Mutating a minibinder against a DUF3606 domain-containing protein

The target is a DUF3606 domain-containing protein from Sphingomonadales.

Target sequence: MRLSAEGGQRMGDPILNYRACGAECREDWLRMLANENGLPFGTVRRLAEELGEREDFGELVDICERGGRAVQ

Starting binder sequence: PPNITEEERKEAFRILEEEFNKIVEIHEFLKEEGDKITKEDADELYKMVDEIEKVLDEYEKYPPNLVKLEREILKNVRKLIEEALASQ

Co-folded model of the target and the binder:
């Protein structure tokens, strides 16, 4: 499925999407989001579980950035 | 989490996400227009916040970290309303 080679964007293997953003894996990405936005990692992880991997670079980021700004 | 169906869990999350959007928009409004709100505006905002808190109370046992984040934002919203009124 998306694990097939697709040049330059989504390579099919989800780990390549994370590495394109400077993360080693999904967990590393979630920790980066938490740190960058001043949110607890557990909060970000649960949001990611509810939203699904497809939103890891979409709605999850939006919620984390808006939420992070609003708690400071 | 409590013993609820997956459909109930997903619906609760959608509801809490709607509340999240409302809370963040109120926060953004106060950051931009807070110095211009009237006492009547503040009363309306307090009522909106109270209604949101009731929704959070109903869903508190269900995704605990989203409710916690929303409550922290609401504390900041209440603080911004008070600061806006005091600055006038």
């Amino acid at each position: 499925m998306r694990l097939s080679a697709e040049g330059g964007q989504r390579m099919g293997d989800p780990i390549l999407n994370y590495r394109a953003c400077g993360a080693e894996c999904r967990e590393d990405w979630l920790r980066m989001l938490a740190n960058e936005n001043g949110l607890p990692f557990g909060t970000v992880r649960r949001l990611a579980e509810e939203l699904g991997e497809r939103e890891d670079f979409g709605e999850l980021v939006d919620i984390c950035e808006r939420g992070g700004r609003a708690v400071q | 989490p409590p013993n609820i169906t997956e459909e109930e869990r997903k619906e609760a999350f959608r509801i809490l996400e709607e509340e999240f959007n409302k809370i963040v928009e109120i926060h953004e409004f106060l950051k931009e227009e807070g110095d211009k709100i009237t006492k009547e505006d503040a009363d309306e905002l307090y009522k909106m916040v109270d209604e949101i808190e009731k929704v959070l109370d109903e869903y508190e046992k269900y995704p605990p970290n989203l409710v916690k984040l929303e409550r922290e934002i609401l504390k900041n919203v209440r603080k911004l309303i008070e600061e806006a009124l005091a600055s006038q």

All structures and effects described here are computed predictions, not measurements, and real binding may differ.

1. The binder is altered by H27K, and its predicted grip on the target loosens. In the starting design, H27 on the binder's first helix rests against target A70. The lysine instead forms a salt bridge with target E50, and the whole binder sits in a different pose. A salt bridge is attractive in isolation, but this one apparently does not make up for leaving the original arrangement. The starting design stays.

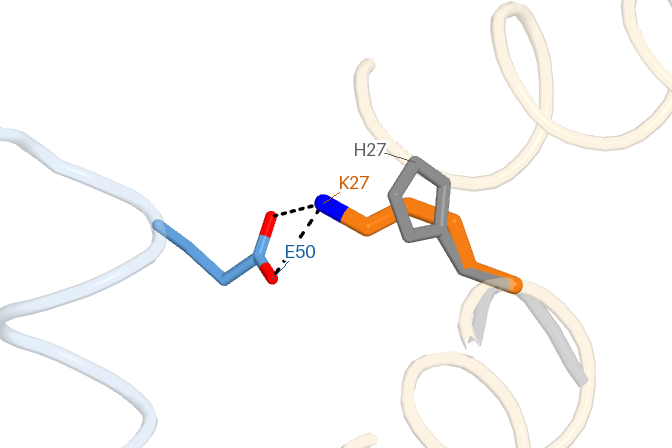
H27K beside target E50, with the old binder laid onto the new pose, the old side chain in gray, the new one in orange and target residues in blue. Dashes in these pictures mark polar contacts in a single prediction; the description keeps to bonds found in a majority of the models.

2. In terms of predicted binding, H27F puts the candidate on par with the starting design. The phenylalanine keeps the contact with target A70 and also reaches target R69. Elsewhere, binder E28 gains a salt bridge with target R66, while binder N76 stops packing against target V71. One flat ring seems able to stand in for another here, with no net benefit, so H27 is retained.

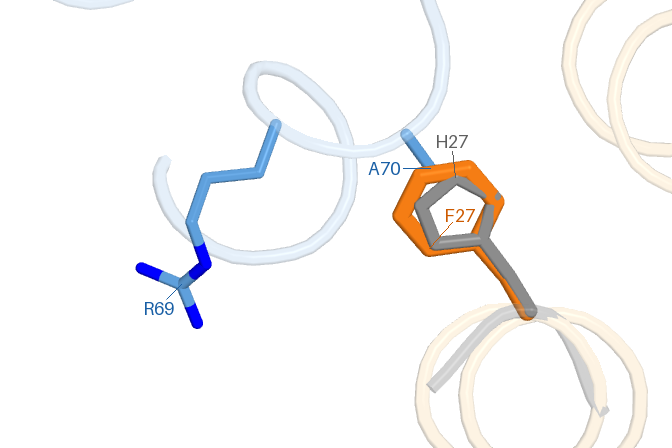
H27F with target R69 and A70.

3. For this binder, K68E is predicted to help binding. K68, on the third helix, has no lasting contact with the target, and the glutamate only grazes target R46. So light a touch hardly explains the gain. A plausible reason is electrostatic: a negative side chain suits the neighborhood of an arginine better than a positive one does, even without a salt bridge. This candidate becomes the best design so far, and E68 is carried forward.

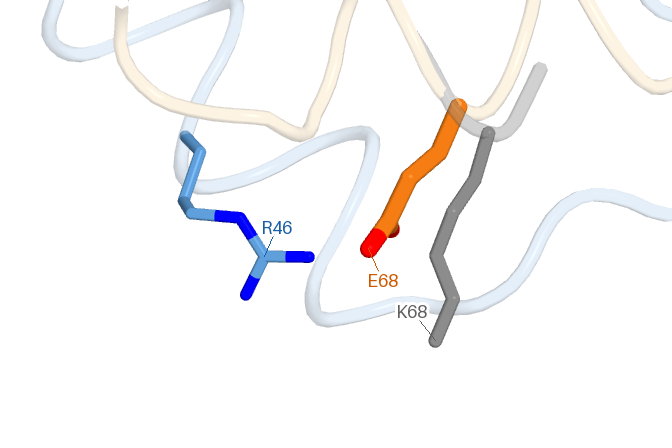
K68E with target R46.

4. K47R likely leaves complex formation unaffected in the model. Binder position 47 lies on the second helix, where neither lysine nor arginine makes steady contact with the target. The swap also preserves the positive charge, so the target probably senses little difference. The mutation is not kept.

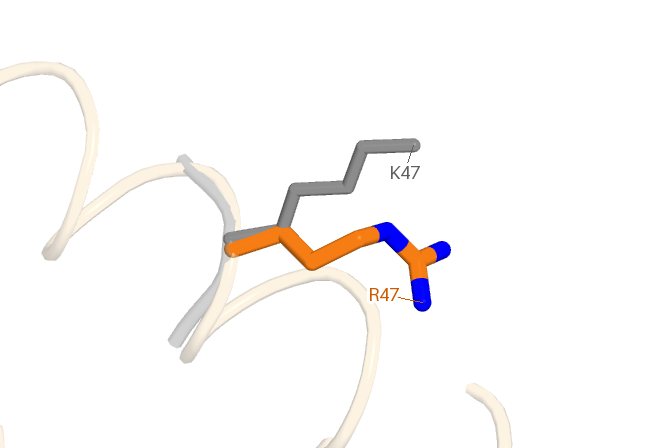
K47R, with no target residue near enough to be drawn.

5. With Y62N, the binder's modelled grip stays about as it was. Neither the tyrosine nor the smaller asparagine, at the end of the second helix, engages the target consistently. Farther away, binder N76 loses its packing on target V71 and its hydrogen bond to that residue's backbone. These contacts may therefore contribute little. Y62 stays.

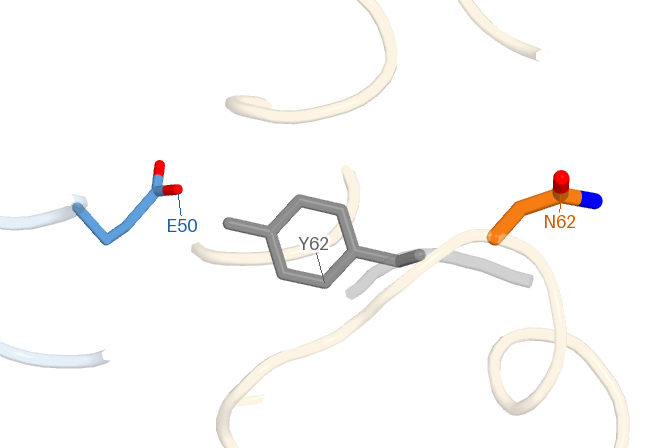
Y62N with target E50.

6. E17Y is expected to make the binder inferior to the best design so far. E17, on the first helix, sits close to the like charge of target E59. The tyrosine removes that pairing, hydrogen bonds to target E59 and D62, and packs against target E59 and I63. Binder L69 also gains contact with target G67, but binder F13 comes off target L47. The local contacts look favorable and do not explain the decline, though the bulky ring may disturb the fit of its neighbors. It is dropped.

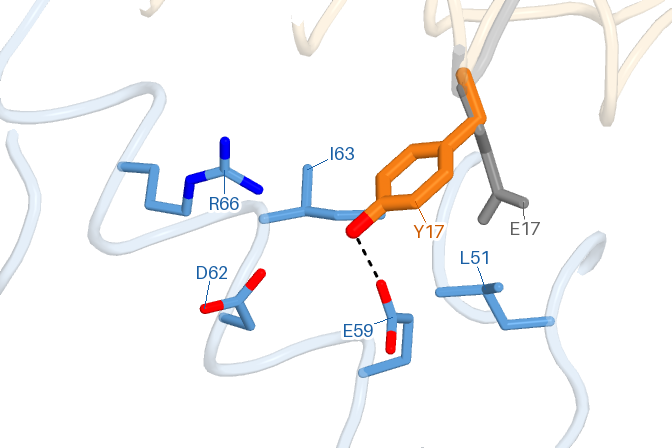
E17Y with target L51, E59, D62, I63 and R66.

7. E17Q is computed to be roughly neutral for binding. Glutamine is about the size of glutamate but uncharged, and it replaces the like-charge pairing with a hydrogen bond to target E59. Since neither this mutation nor the tyrosine helps, repulsion at this spot is probably not what limits the interface. E17 remains.

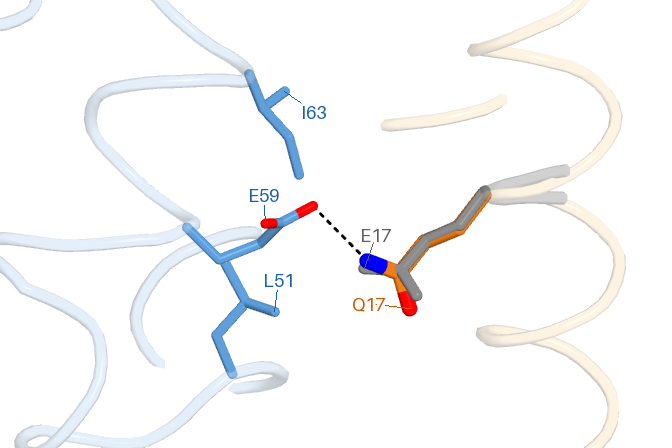
E17Q with target L51, E59 and I63.

8. N65D is predicted to leave complex formation largely unchanged. In the best design so far, N65 at the start of the third helix only brushes target R46. The aspartate forms a salt bridge with R46 and packs against both it and target T43. The charges are complementary, but the attraction may be offset by the cost of taking charged groups out of water. The mutation is set aside.

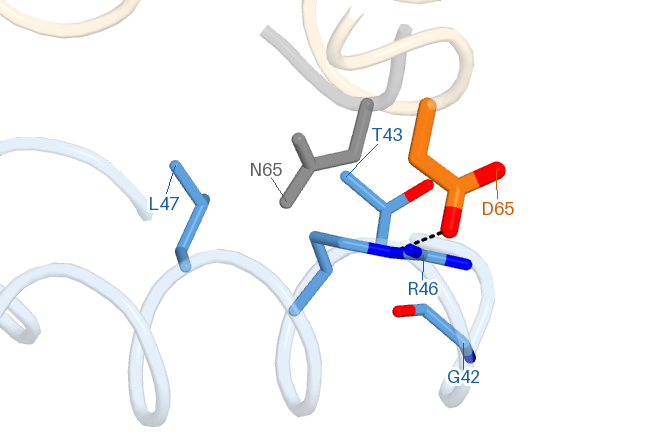
N65D with target G42, T43, R46 and L47.

9. F20L changes the first helix, and the binder's predicted hold becomes far weaker. F20 lies across target I63, R66 and G67, whereas leucine reaches I63 and R66 but misses G67. Glycine has no side chain, so it leaves an open patch of helix that a broad ring can probably cover better than a branched leucine. Binder R9 also loses its salt bridge with target E50, and binder F13 leaves target L47. New contacts, from binder E17 to target E59 and from binder N65 to target E50, evidently do not compensate. F20 is retained.

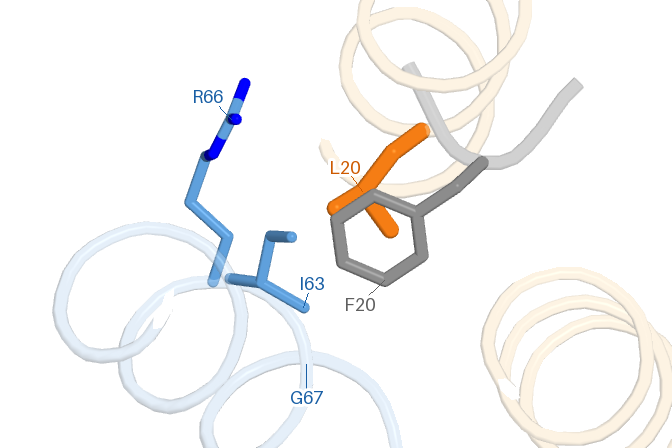
F20L with target I63, R66 and G67.

10. In modelled binding, K31Q leaves the candidate level with the best design so far. Neither side chain at this first-helix position holds a steady contact with the target. Removing a positive charge here brings none of the benefit seen with K68E, which suggests that the location of a charge change matters. K31 stays.

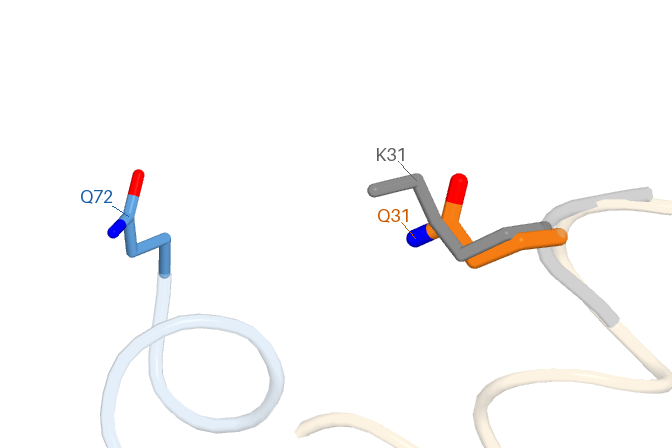
K31Q with target Q72.

11. For this binder, P63Y is expected to strengthen binding. Binder P63, in the loop before the third helix, makes no stable contact with the target, while the tyrosine packs against target E50 and L51. Its ring can cover the leucine and the nonpolar stem of the glutamate, a likely source of the gain. The surroundings adjust too. Binder N65 gains hydrogen bonds to target R46 and, through its backbone, to target E50. Binder F13 leaves target L47 and E50 and picks up target E59, and binder R9 gives up its salt bridge with E50. Y63 joins E68 in the new best design so far.

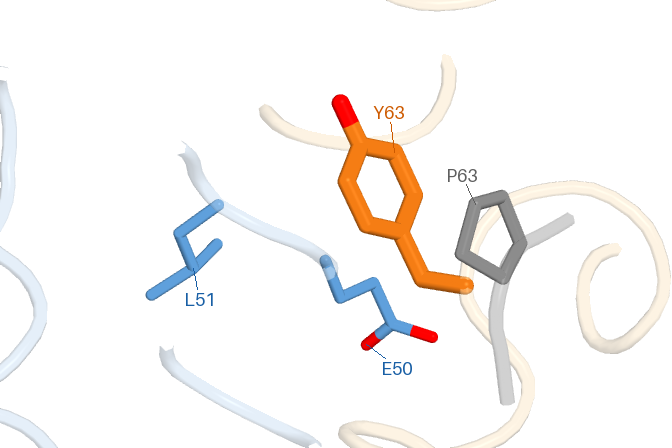
P63Y with target E50 and L51, the old binder laid onto the new pose.

12. V24I likely has little effect on predicted complex formation. V24, on the first helix, now only skims target R66 and A70. Isoleucine is one carbon larger and packs properly against R66. Both side chains are branched and nonpolar, and the extra contact is presumably too small to matter. V24 is kept.

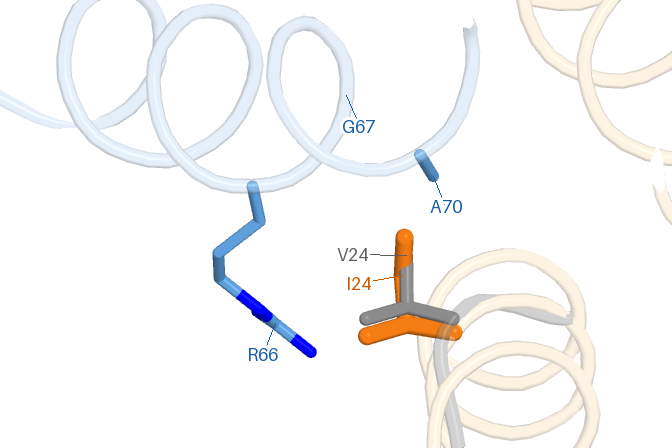
V24I with target R66, G67 and A70.

13. The binder is altered by F13M, and its computed grip is much the same. F13, on the first helix, packs against target L51 and E59, and methionine retains only the L51 contact. This suggests that nonpolar cover for the leucine is the useful part and that a ring is not required. Unlike F20L, this loss of a phenylalanine is tolerated, but it offers no advantage and is not adopted.

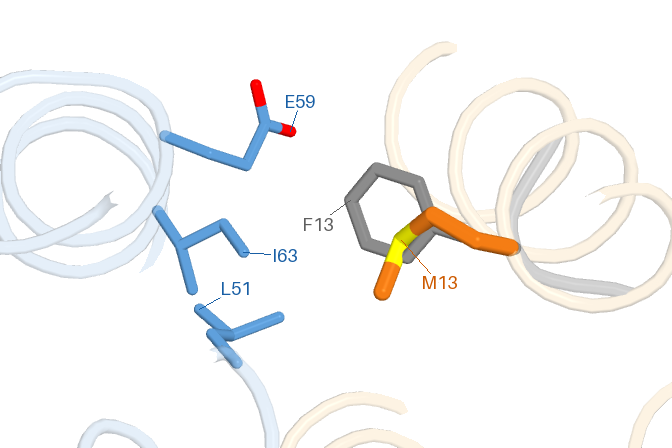
F13M with target L51, E59 and I63.

14. I73D makes the candidate far inferior to the best design so far in predicted binding. Isoleucine and aspartate at this third-helix position both touch target A70, so the partner is unchanged while the chemistry is very different. An alanine's methyl group offers a carboxylate nothing in return for the water it sheds, and aspartate is also a poor helix former. Either effect could account for the loss. A new salt bridge from binder E17 to target R66 and packing of binder L69 on target G67 do not rescue the candidate. I73 stays.

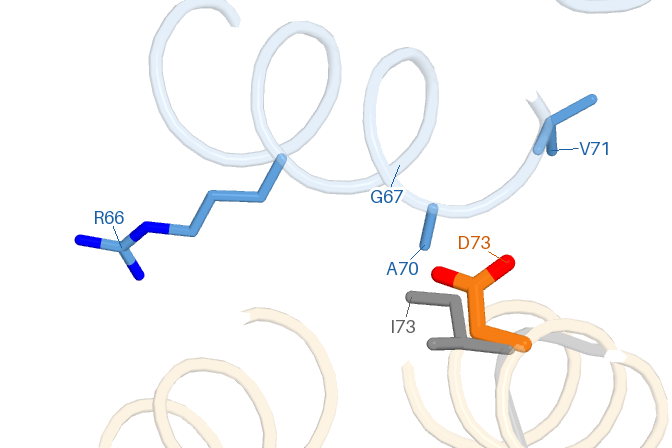
I73D with target R66, G67, A70 and V71.

15. N65M is binding-neutral in the prediction. With Y63 present, binder N65 packs against target R46 and E50 and hydrogen bonds to both. Methionine gives up the side-chain hydrogen bonds but extends the packing to target T43 and L47, and the backbone hydrogen bond to E50 survives. Together with the earlier aspartate result, this suggests a permissive position where polar and nonpolar contacts serve about equally. N65 is retained.

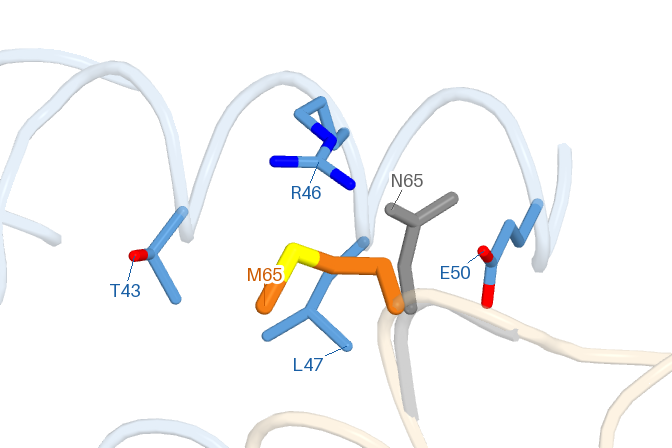
N65M with target T43, R46, L47 and E50.

16. P64L is predicted to strongly disfavor complex formation. Binder P64 opens the third helix and makes only a glancing contact with target E50, and the leucine has no steady contact at all. The larger changes are elsewhere. Binder R9 regains its salt bridge with E50, and binder F13 returns to target L47 and E50 while leaving target E59. Binder F20 loses target R66, and binder H27 loses a hydrogen bond to the backbone of target A70. Proline's rigid backbone probably sets the local shape that positions the neighboring interface residues. P64 stays.

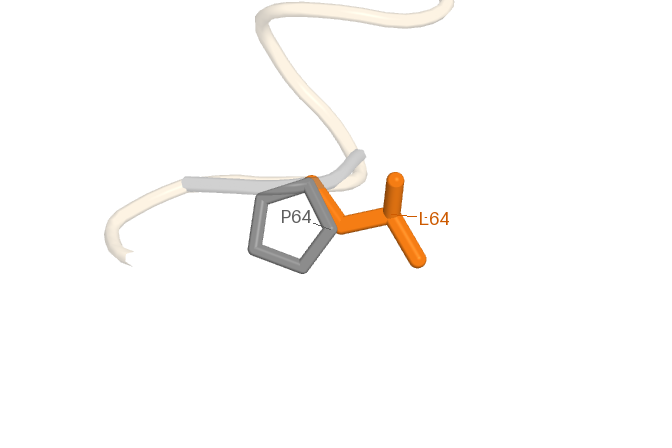
P64L, with the old binder laid onto the new pose and no target residue near enough to be drawn.

17. With L66Q, the binder's expected grip slackens. Binder L66, on the third helix, packs against target L47 and I63. Glutamine keeps the backbone hydrogen bond to target E50 but loses that packing, presumably because a polar amide is a poor match for these hydrophobic side chains. Binder F13 also slips off target L51, and binder N65 loses its hydrogen bond to target R46. A salt bridge appears between binder E17 and target R66, again without saving the candidate. The leucine is kept.

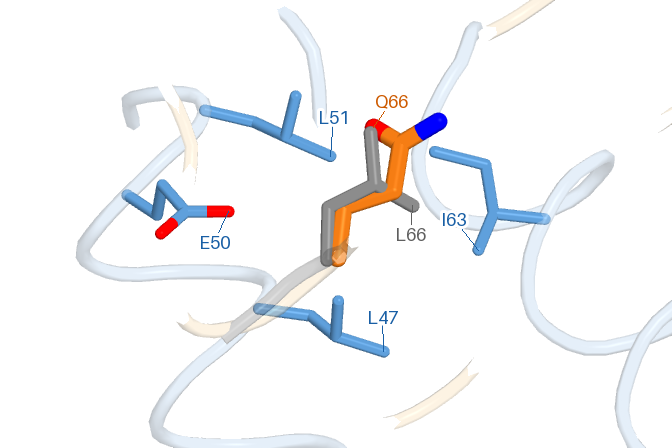
L66Q with target L47, E50, L51 and I63.

18. E72Q presumably leaves the binder on par with the best design so far in modelled binding. At this third-helix position, glutamate and glutamine alike make only faint contact with target V71. They are similar in shape, and the valine has no charge to tell them apart. The mutation is not carried forward.

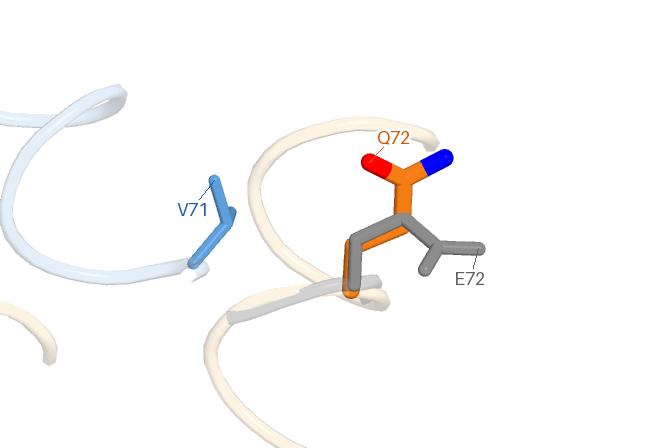
E72Q with target V71.

The best design overall carries K68E and P63Y. It is predicted to bind far better than the starting design, and its interface is modelled with confidence.

Final binder sequence: PPNITEEERKEAFRILEEEFNKIVEIHEFLKEEGDKITKEDADELYKMVDEIEKVLDEYEKYYPNLVELEREILKNVRKLIEEALASQ

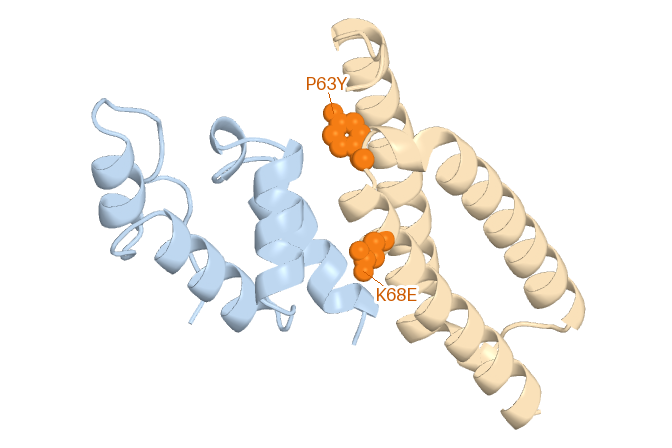
The whole final complex, with the target in pale blue, the binder in pale orange and the side chains that differ from the start as orange spheres.

Against this target, the predictions favor nonpolar cover supplied by the binder's first and third helices and the loop before the third. They favor a broad ring at binder position 20 over target I63, R66 and G67, and hydrophobic side chains at binder 66, against target L47 and I63, and at binder 73, against target A70. Tyrosine at binder 63 extends the cover to target E50 and L51, and proline at binder 64 appears to hold this region in shape. Near target R46, glutamate is preferred to lysine at binder 68.

Other binder positions allow more choice: phenylalanine or methionine at 13, valine or isoleucine at 24, histidine or phenylalanine at 27, and asparagine, aspartate or methionine at 65. Binder R9, N21 and N76 add hydrogen bonds in the final model, but no mutation tests them directly.

The predictions argue against shrinking binder F20 to leucine, putting polar or charged groups at binder 66 or 73, replacing P64 with leucine, and introducing tyrosine at 17 or lysine at 27. They also give little reason to trade existing packing for a new salt bridge or hydrogen bond, since such bonds repeatedly appear in candidates whose predicted binding is no better, or worse.